Side-chain replacements in an antibody Fv modelled against a DUF4262 protein

The surface covered by the starting antibody Fv comprised a helix and neighbouring loops of its target, a DUF4262 domain-containing protein from Sphingomonadales. The heavy chain (HC) lay mainly along the helix, while the light chain (LC) reached over loops bearing aromatic and charged residues.

Target sequence: MQAQFDGTMNDFEQKIVQNVDRHGCHINWIFDPDEPAPSFAYSIGFTKTLGVPEVILFGLPQDTCGPAINALLKMCAAGMPLAEGEVIPEFFGAYDCAIRLVHESWLTEEYFASALWYHRTQMGQPLRHVAMIVWPDKSHRFPWDDGCADWVRVDQPALYNPKVLS

Starting Fv sequence: VH: QVQLKESGPGLVAPSQSLSITCTVSGFQHPFFDAHWVRQPPGKGLEWLGVITFYGLLSYNSALMSRLSINRDNSKSQVFLKLNSLQTDDTAIYYCAREQERKRGKLEYWGQGTLVTVSA VL: DIQMTQSPASLSASVGETVTITCRASENIDKSLAWYQHKQGKSPQLLVYNTKNLGEGVPSRFSGSGSGTQFSLKINSLQPEDFGSYYCQHYYLFVITFGGGTKLEIK

The two are predicted to dock like this:
């Protein structure tokens, strides 16, 4: 059932609700050319539409992330689980992707402001689960494997580990 | 059933530009990434670049200053432009497509179009 | 950038013979390697993808092998239609690199 619109929603919030209703999800792309942090894209609506975690992808161009998240939506609609430690075979050509659940300590506005808003206001629930879709280096090594290329690790922050508090 | 067809200028003078159109038909799924590949006479295949369905571009680094790729999804067409032509740009130019989500696998190719760069 | 080196550059063989063509990658590319056949006057044709998988309609006399940096295409019992050029190809994150090619000629 559609969430009830708050008459105080801005145009951006309205667009998120509309995209989830029309397309099954909204995709947020975050890039700041003035910051050294890697770009990322995440979904809003996977949980409402399909009962699976939202997804996040780091370090890839916007035009790669859009098709990738839409493909994940279709695969999840066909029954693919987004479970910790599972592999999506040959997601990028010969290269697999790995699924890692984002540790609860990262479920904050640092990465997920709009998803937190949507879950709270449109679903009446906290954001509970996000799956990070992790891509490997050219030798098919993931960030946790010995010998993975350093830039692949830097471009993909390890949100599946607890956040280090200072 | 999947068909790709290149349409190009044939003969072009040096320092000019070439433009080639690839028209894709016969497939029920319009979402494809399109690659351009050329073969100079007596030489091997040279990848030129790719444009994804959503417009992401990746170019051969040796040619990127002279090369542009565009697409018109409403007509299922992809366009190649190469500027500042030299005689060693003479080649058969191919477009190729990959199936959605099976990147790196160039399963469908056009017939190729010969472009000759000559004074 | 990755470099793909094919050997031999050319090779002569008779119908009925078995030939092997090799491709070396400048760094570990796992299994991300394809083989194409290209006959004069025709379009390239996919033979093998992801090192070992035959493309649609490709005869079983073709086989691919290898991993990491060393890859091979084997053609058993050559037929007249197998003569032409062969290219290996690597793919990673929207970049394609072809090898220099191997020309297979009738002896």
């Amino acid at each position: 059932m559609q969430a009830q619109f708050d008459g105080t929603m801005n145009d951006f919030e309205q667009k998120i609700v509309q995209n989830v209703d029309r397309h099954g999800c909204h995709i947020n792309w975050i890039f700041d050319p003035d910051e050294p942090a890697p770009s990322f894209a995440y979904s809003i609506g996977f949980t409402k539409t399909l009962g699976v975690p939202e997804v996040i992808l780091f370090g890839l161009p916007q035009d790669t992330c859009g098709p990738a998240i839409n493909a994940l939506l279709k695969m999840c609609a066909a029954g693919m689980p987004l479970a910790e430690g599972e592999v999506i075979p040959e997601f990028f050509g010969a290269y697999d992707c790995a699924i890692r659940l984002v540790h609860e300590s990262w479920l904050t506005e640092e990465y997920f402001a709009s998803a937190l808003w949507y879950h709270r206001t449109q679903m009446g629930q906290p954001l509970r689960h996000v799956a990070m879709i992790v891509w490997p280096d050219k030798s098919h090594r993931f960030p946790w494997d010995d010998g993975c290329a350093d830039w692949v690790r830097v471009d993909q922050p390890a949100l599946y580990n607890p956040k280090v508090l200072s | 059933q999947v068909q790709l067809k290149e349409s190009g200028p044939g003969l072009v003078a040096p320092s000019q530009s070439l433009s080639i159109t690839c028209t894709v038909s016969g497939f029920q799924h319009p979402f494809f990434d399109a690659h351009w590949v050329r073969q100079p006479p007596g030489k091997g295949l040279e990848w030129l670049g790719v444009i994804t369905f959503y417009g992401l571009l990746s170019y051969n680094s040796a040619l990127m200053s002279r090369l542009s790729i565009n697409r018109d999804n409403s007509k299922s067409q992809v366009f190649l432009k190469l500027n500042s032509l030299q005689t060693d740009d003479t080649a058969i130019y191919y477009c190729a497509r990959e199936q959605e989500r099976k990147r790196g696998k160039l399963e469908y190719w056009g017939q190729g179009t010969l472009v000759t760069v000559s004074a | 950038d990755i470099q793909m080196t094919q050997s031999p550059a050319s090779l002569s063989a008779s119908v009925g013979e078995t030939v092997t063509i090799t491709c070396r990658a400048s760094e570990n590319i796992d299994k991300s390697l394809a083989w194409y056949q290209h006959k004069q006057g025709k379009s390239p044709q996919l033979l093998v993808y992801n090192t070992k998988n035959l493309g649609e309609g490709v005869p079983s006399r073709f086989s691919g092998s290898g991993s990491g940096t060393q890859f091979s295409l084997k053609i058993n019992s050559l037929q007249p239609e197998d003569f032409g050029s062969y290219y290996c190809q690597h793919y990673y994150l929207f970049v394609i690199t072809f090898g220099g090619g191997t020309k297979l000629e009738i002896k």

Binder residues carry the prefix HC or LC, and unprefixed residues belong to the target. Numbering is sequential along each chain and follows no antibody scheme. All structures, and all verdicts on whether binding rose, fell or held, were computed rather than measured. Each variant was made from the best design up to that point, called the baseline, and compared with it.

Variant 1. The binder with HC L56F and LC F94M was predicted to bind less avidly than the baseline. HC L56 had rested against P61, D63 and T64, and LC F94 against T64. The variant could not be placed reliably on the target, so its contacts were unknown. Reshaping two side chains around T64 may have spoiled the fit, but neither replacement could be blamed individually.

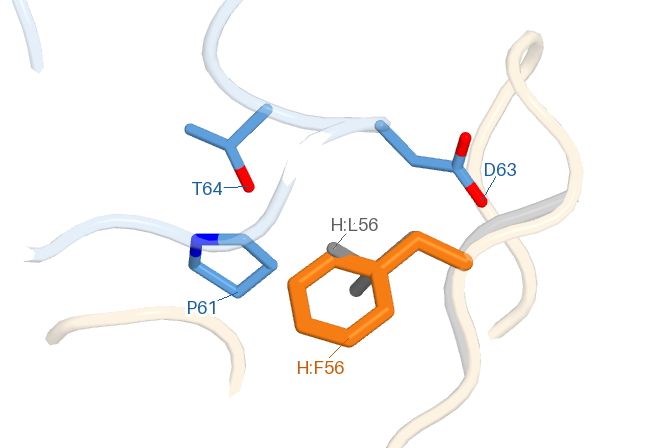
HC L56F, overlaid on the earlier pose near P61, D63 and T64, with the old side chain in gray, the new one in orange and target residues in blue. Throughout, dashed lines are the polar contacts of just the one model drawn; the text counts only contacts that most of the models share.

Variant 2. With LC Y92F in place, the binder was expected to underperform the baseline. The tyrosine had sat among Y95, D137, K138 and W151 and hydrogen-bonded to the backbone of P136. Phenylalanine lacks only the hydroxyl, so loss of that bond was the likely cause, although no dependable model of the new complex emerged.

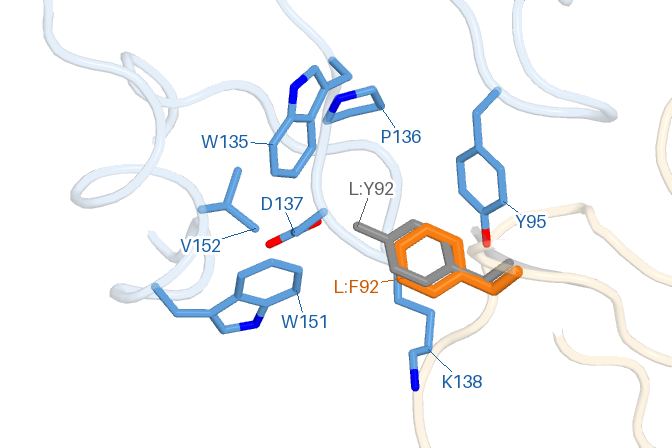
LC Y92F, overlaid on the earlier pose among Y95, P136, D137, K138 and W151.

Variant 3. The LC Y91K variant was assessed, and its computed binding was weaker than that of the baseline. This tyrosine, in the third LC binding loop (CDR-L3), had leaned on G93. The variant's position on the target was uncertain, leaving only the conjecture that a positive charge was poorly accommodated there.

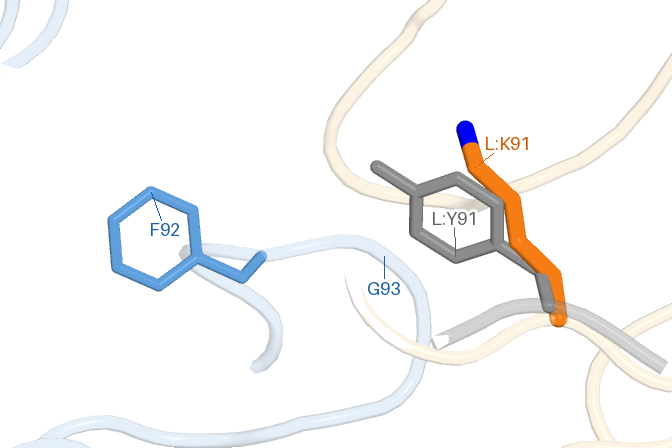
LC Y91K beside target F92 and G93.

Variant 4. The replacement HC E100M was made, and the predicted outcome was a decline in binding. The CDR-H3 glutamate had formed a salt bridge with K74, which uncharged methionine cannot supply. No trustworthy pose was obtained, but the result suggested that the charge pair helped hold the starting arrangement.

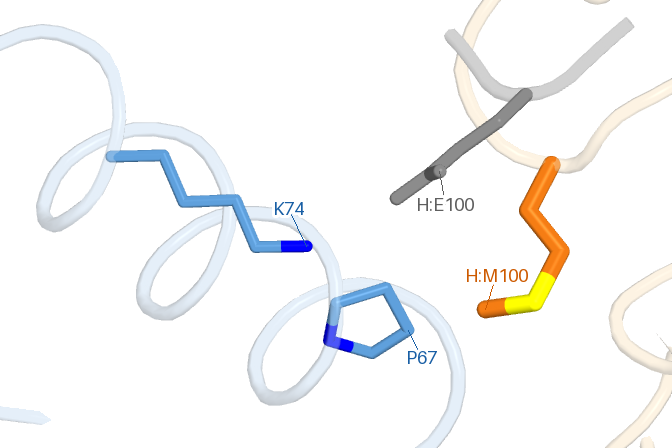
HC E100M with target P67 and K74.

Variant 5. The binder carrying LC Y92L was predicted to hold the target less tightly than the baseline. Leucine removed both the ring that had met Y95 and W151 and the hydroxyl that had reached the P136 backbone, and the bound arrangement was left unresolved. Together with variant 2, this implied that hydrophobic bulk alone could not substitute for tyrosine here.

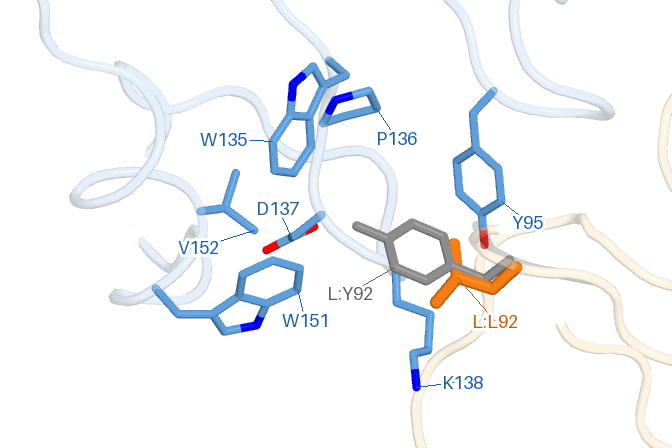
LC Y92L, overlaid on the earlier pose near Y95, W135, P136 and W151.

Variant 6. With HC T52V and HC R101K in place, the modelled binder fell short of the baseline. HC T52 had only grazed D63, and HC R101 had lightly brushed A71, M75 and E90. These marginal contacts did not explain the decline, and the variant yielded no reliable structure to inspect.

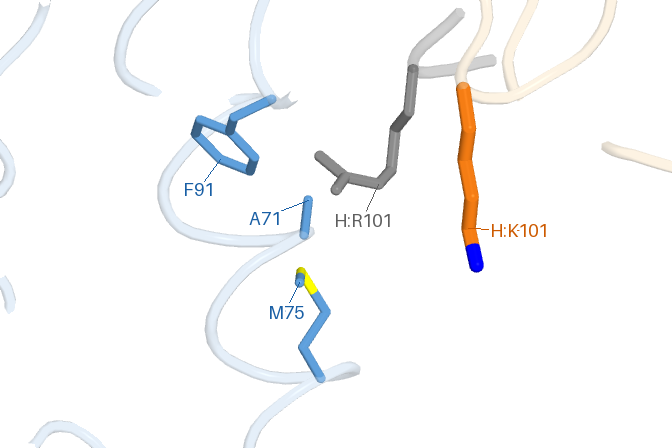
HC R101K, overlaid on the earlier pose near A71, M75 and F91.

Variant 7. For the variant combining HC Y54R and LC S32G, predicted binding was weaker than that of the baseline. HC Y54 had lain against P67, and LC S32 against Y95. Arginine exchanged a ring suited to proline packing for a flexible charge, while glycine removed a side chain altogether. Either could have mattered, and the new pose was uncertain. The starting design remained the baseline.

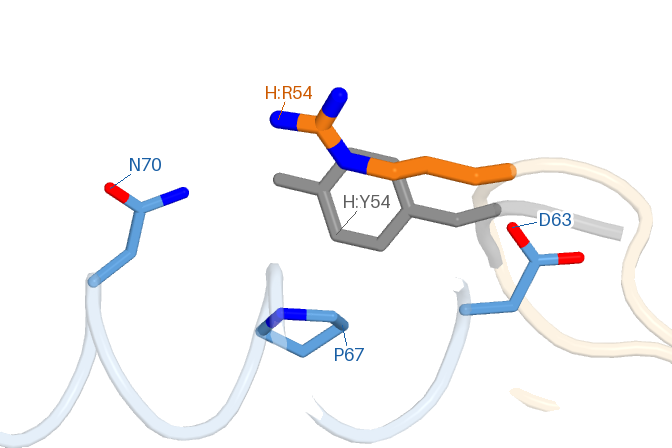
HC Y54R, overlaid on the earlier pose near D63, P67 and N70.

Variant 8. The replacement HC D33V was made, and the predicted outcome was an improvement in binding. The CDR-H1 aspartate had made no lasting target contact, whereas valine settled against G93, and the binder shifted on the target. HC Y54 gained packing with M75 and I88 and a hydrogen bond to the P89 backbone. LC E27 and LC N28 lost packing with K138 and S139, respectively, and LC I29 lost its backbone bond to Y95. A small nonpolar group probably approached the glycine more easily than a carboxylate, which is costly to remove from water. This variant became the baseline.

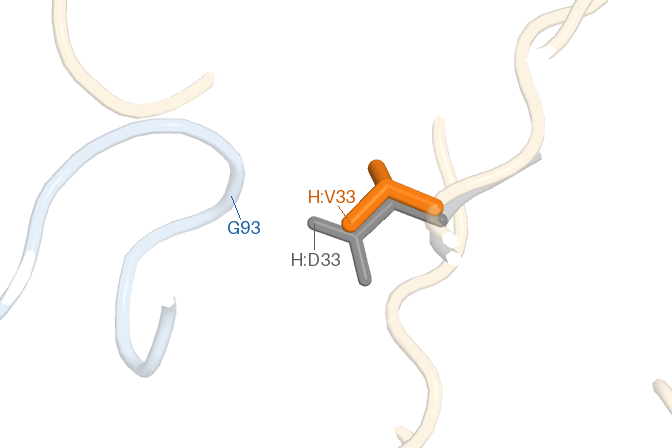
HC D33V beside G93, with the old binder overlaid on the new pose.

Variant 9. The binder with HC F53K was expected to bind more avidly than the baseline. The CDR-H2 phenylalanine had lacked a consistent partner, but lysine lay along E90 and formed a salt bridge with it. The new charge pair plausibly outweighed the loss of a hydrogen bond from HC R103 to the A94 backbone. The replacement was kept.

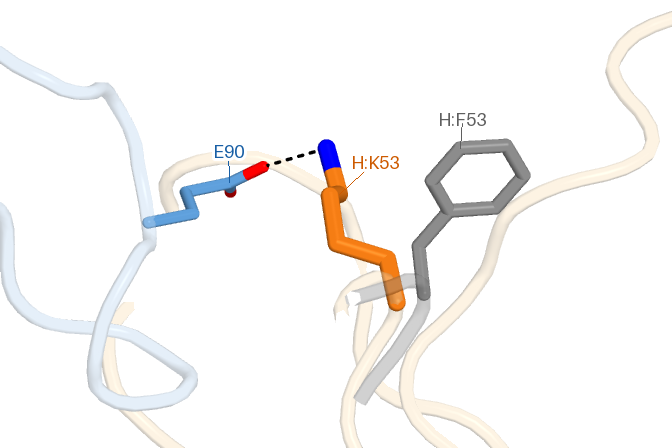
HC F53K beside target E90.

Variant 10. With LC F94M in place, the binder was predicted to outbind the baseline. Phenylalanine had by now been contacting F92 and G93, and methionine retained only F92. Elsewhere, HC R103 gained a salt bridge with D96, and the LC Y91 backbone bonded to Y95. Against this, HC R101 lost a backbone bond to E90, and HC E98 came close to that like-charged residue. The flexible methionine may have let neighbouring residues settle better. It was carried forward, although in variant 1, paired with another replacement and made from the original pose, it had accompanied a decline.

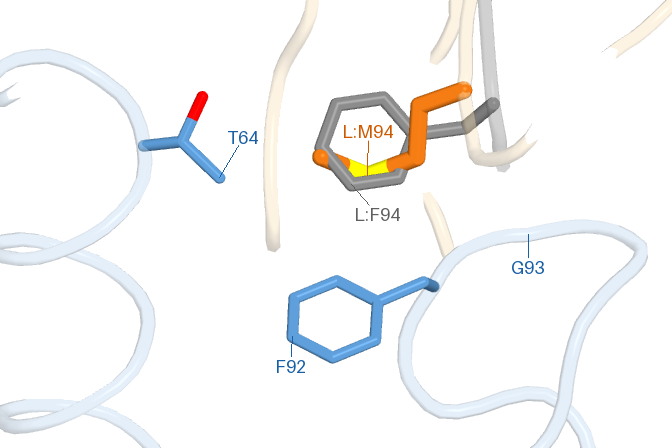
LC F94M with target T64, F92 and G93.

Variant 11. HC L56F was assessed on its own, and computed binding was on par with that of the baseline. Leucine had contacted A68, A71, F91 and F92, and phenylalanine exchanged A71 for P67. HC M64 gained contact with D63 and LC S32 a hydrogen bond to Y95, while HC K53 lost its packing against E90. This nonpolar patch seemed to accept either side chain, and the leucine stayed.

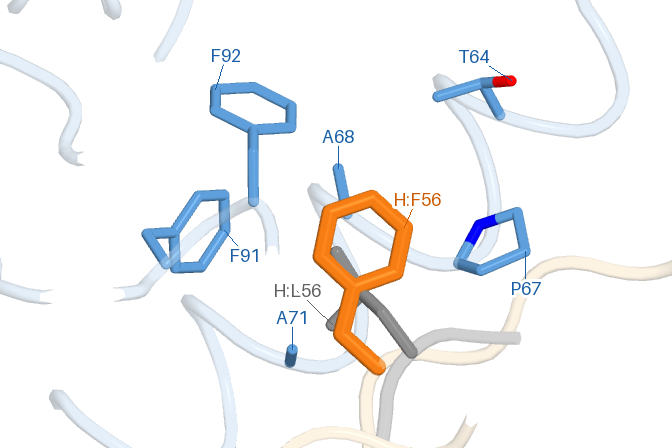
HC L56F among P67, A68, A71, F91 and F92.

Variant 12. The replacement LC Y91E was introduced, and predicted binding improved. Glutamate preserved the tyrosine's packing with A94, its hydrogen bond to the A94 backbone and its own backbone bond to Y95. New packing joined HC V33 to E90, HC R103 to Y95 and LC D30 to S139, while the salt bridge between HC R103 and D96 disappeared. The unchanged local contacts did not explain the gain, which may have come from these surrounding adjustments. The ring was evidently dispensable in this pose, and the variant became the baseline.

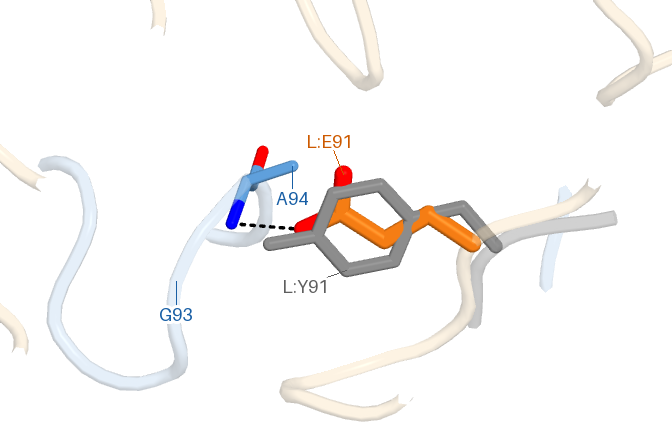
LC Y91E beside target G93 and A94.

Variant 13. The binder with LC S32V was predicted to bind about as avidly as the baseline. The CDR-L1 serine had hydrogen-bonded to Y95 and the K138 backbone, whereas valine simply rested against K138. HC L56 gained contact with A71, but LC D30 lost its packing with S139 and LC E91 its contacts with A94. Added nonpolar contact may have offset these losses. Serine was retained.

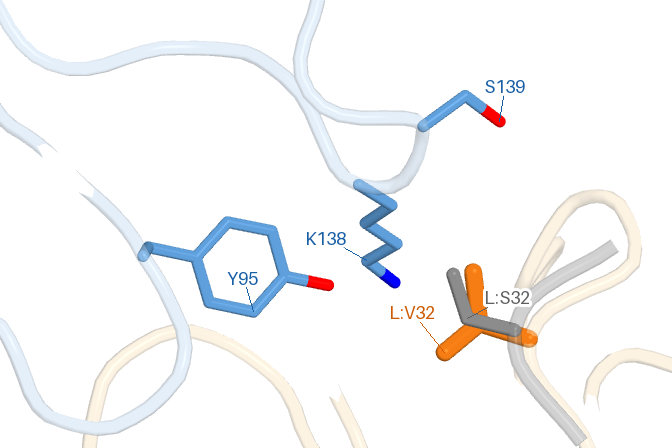
LC S32V with target Y95, K138 and S139.

Variant 14. With HC L56F and HC S58K in place, the modelled binder outperformed the baseline. Phenylalanine added P67 to the leucine's contacts with A68, F91 and F92. Where serine had no stable partner, lysine reached D63 for a salt bridge and T64 for a hydrogen bond. LC I29 also met K138, and LC M94 formed a backbone-to-backbone bond with F92, while HC V33 and HC R103 lost packing with E90 and Y95, respectively. The neutral result of variant 11 pointed toward the lysine, but that baseline differed and HC S58K was never tested alone. Both replacements were kept.

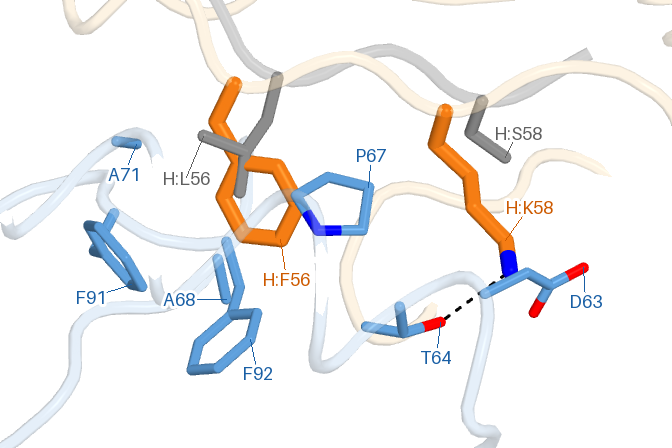
HC L56F and HC S58K with D63, T64, P67, A68, F91 and F92.

Variant 15. The LC L93V variant was assessed, and its computed binding was weaker than that of the baseline. Leucine had spanned three aromatic residues, F92, Y95 and W135. Valine kept F92 and picked up L60 but lost the other two, suggesting that it was too short to fill this site. It was not adopted.

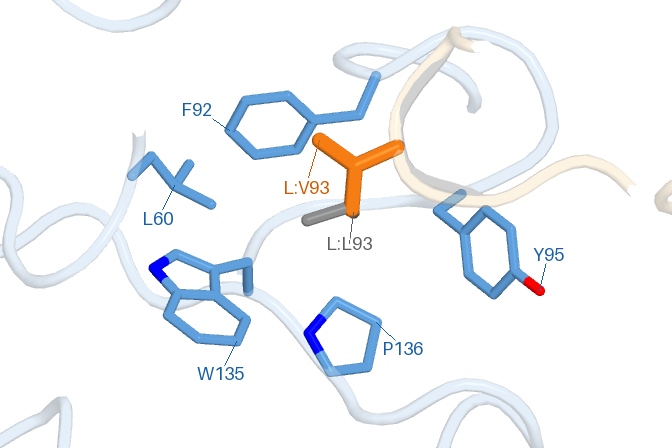
LC L93V among L60, F92, Y95 and W135.

Variant 16. The replacements HC T52N and LC S32V were made, and predicted binding was essentially unchanged. Threonine had only skimmed E90, F91 and G93, whereas asparagine hydrogen-bonded to the F91 backbone. Valine gave up the serine's bond to the K138 backbone and scarcely reached Y95 or K138. HC M64 gained contact with D63 and HC R101 a backbone bond to E90, but HC V33 left G93, LC H90 left K138, and LC E91 lost its bond to A94. Gains and losses apparently cancelled, and neither replacement was kept.

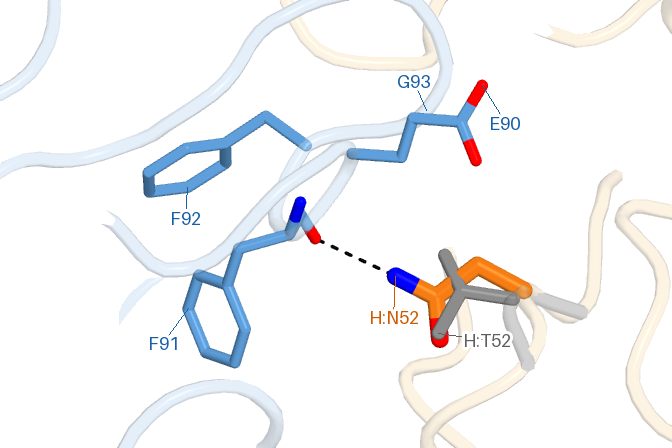
HC T52N with target E90, F91, F92 and G93.

The best design overall was variant 14, which carried HC D33V, HC F53K, HC L56F, HC S58K, LC Y91E and LC F94M. Its predicted binding was far better than that of the starting Fv, and its interface was modelled with confidence.

Final Fv sequence: VH: QVQLKESGPGLVAPSQSLSITCTVSGFQHPFFVAHWVRQPPGKGLEWLGVITKYGFLKYNSALMSRLSINRDNSKSQVFLKLNSLQTDDTAIYYCAREQERKRGKLEYWGQGTLVTVSA VL: DIQMTQSPASLSASVGETVTITCRASENIDKSLAWYQHKQGKSPQLLVYNTKNLGEGVPSRFSGSGSGTQFSLKINSLQPEDFGSYYCQHEYLMVITFGGGTKLEIK

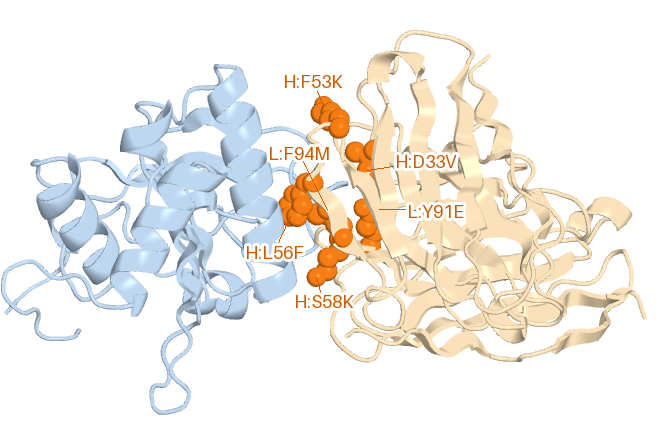
The whole final complex, with the target in pale blue, the binder in pale orange and side chains that differ from the start as orange spheres.

Taken together, the predictions favored a binder that gripped the target loop from P89 to Y95 through nonpolar packing and hydrogen bonds to its backbone. On the heavy chain, this meant a small hydrophobic residue at HC 33 against G93, a tyrosine at HC 54 spanning M75, I88 and F91, and phenylalanine or leucine at HC 56 over A68, F91 and F92. Lysines suited the flanking acids, with HC 53 facing E90 and, on less direct evidence, HC 58 facing D63.

On the light chain, the predictions favored glutamate at LC 91 beside A94, tyrosine at LC 92 to reach the P136 backbone, leucine at LC 93 among the aromatic residues, and methionine at LC 94 against F92. CDR-L1 added contacts around K138, with LC E27 and LC D30 pairing with K138 and R141, while LC 32 tolerated serine or valine. The predictions argued against shortening LC L93 and, in the starting pose, against removing the LC Y92 hydroxyl, placing lysine at LC 91 or exchanging the charge of HC E100 for methionine. These preferences could depend on context, since the two replacements that lowered predicted binding in variant 1 both belonged to the most favored design.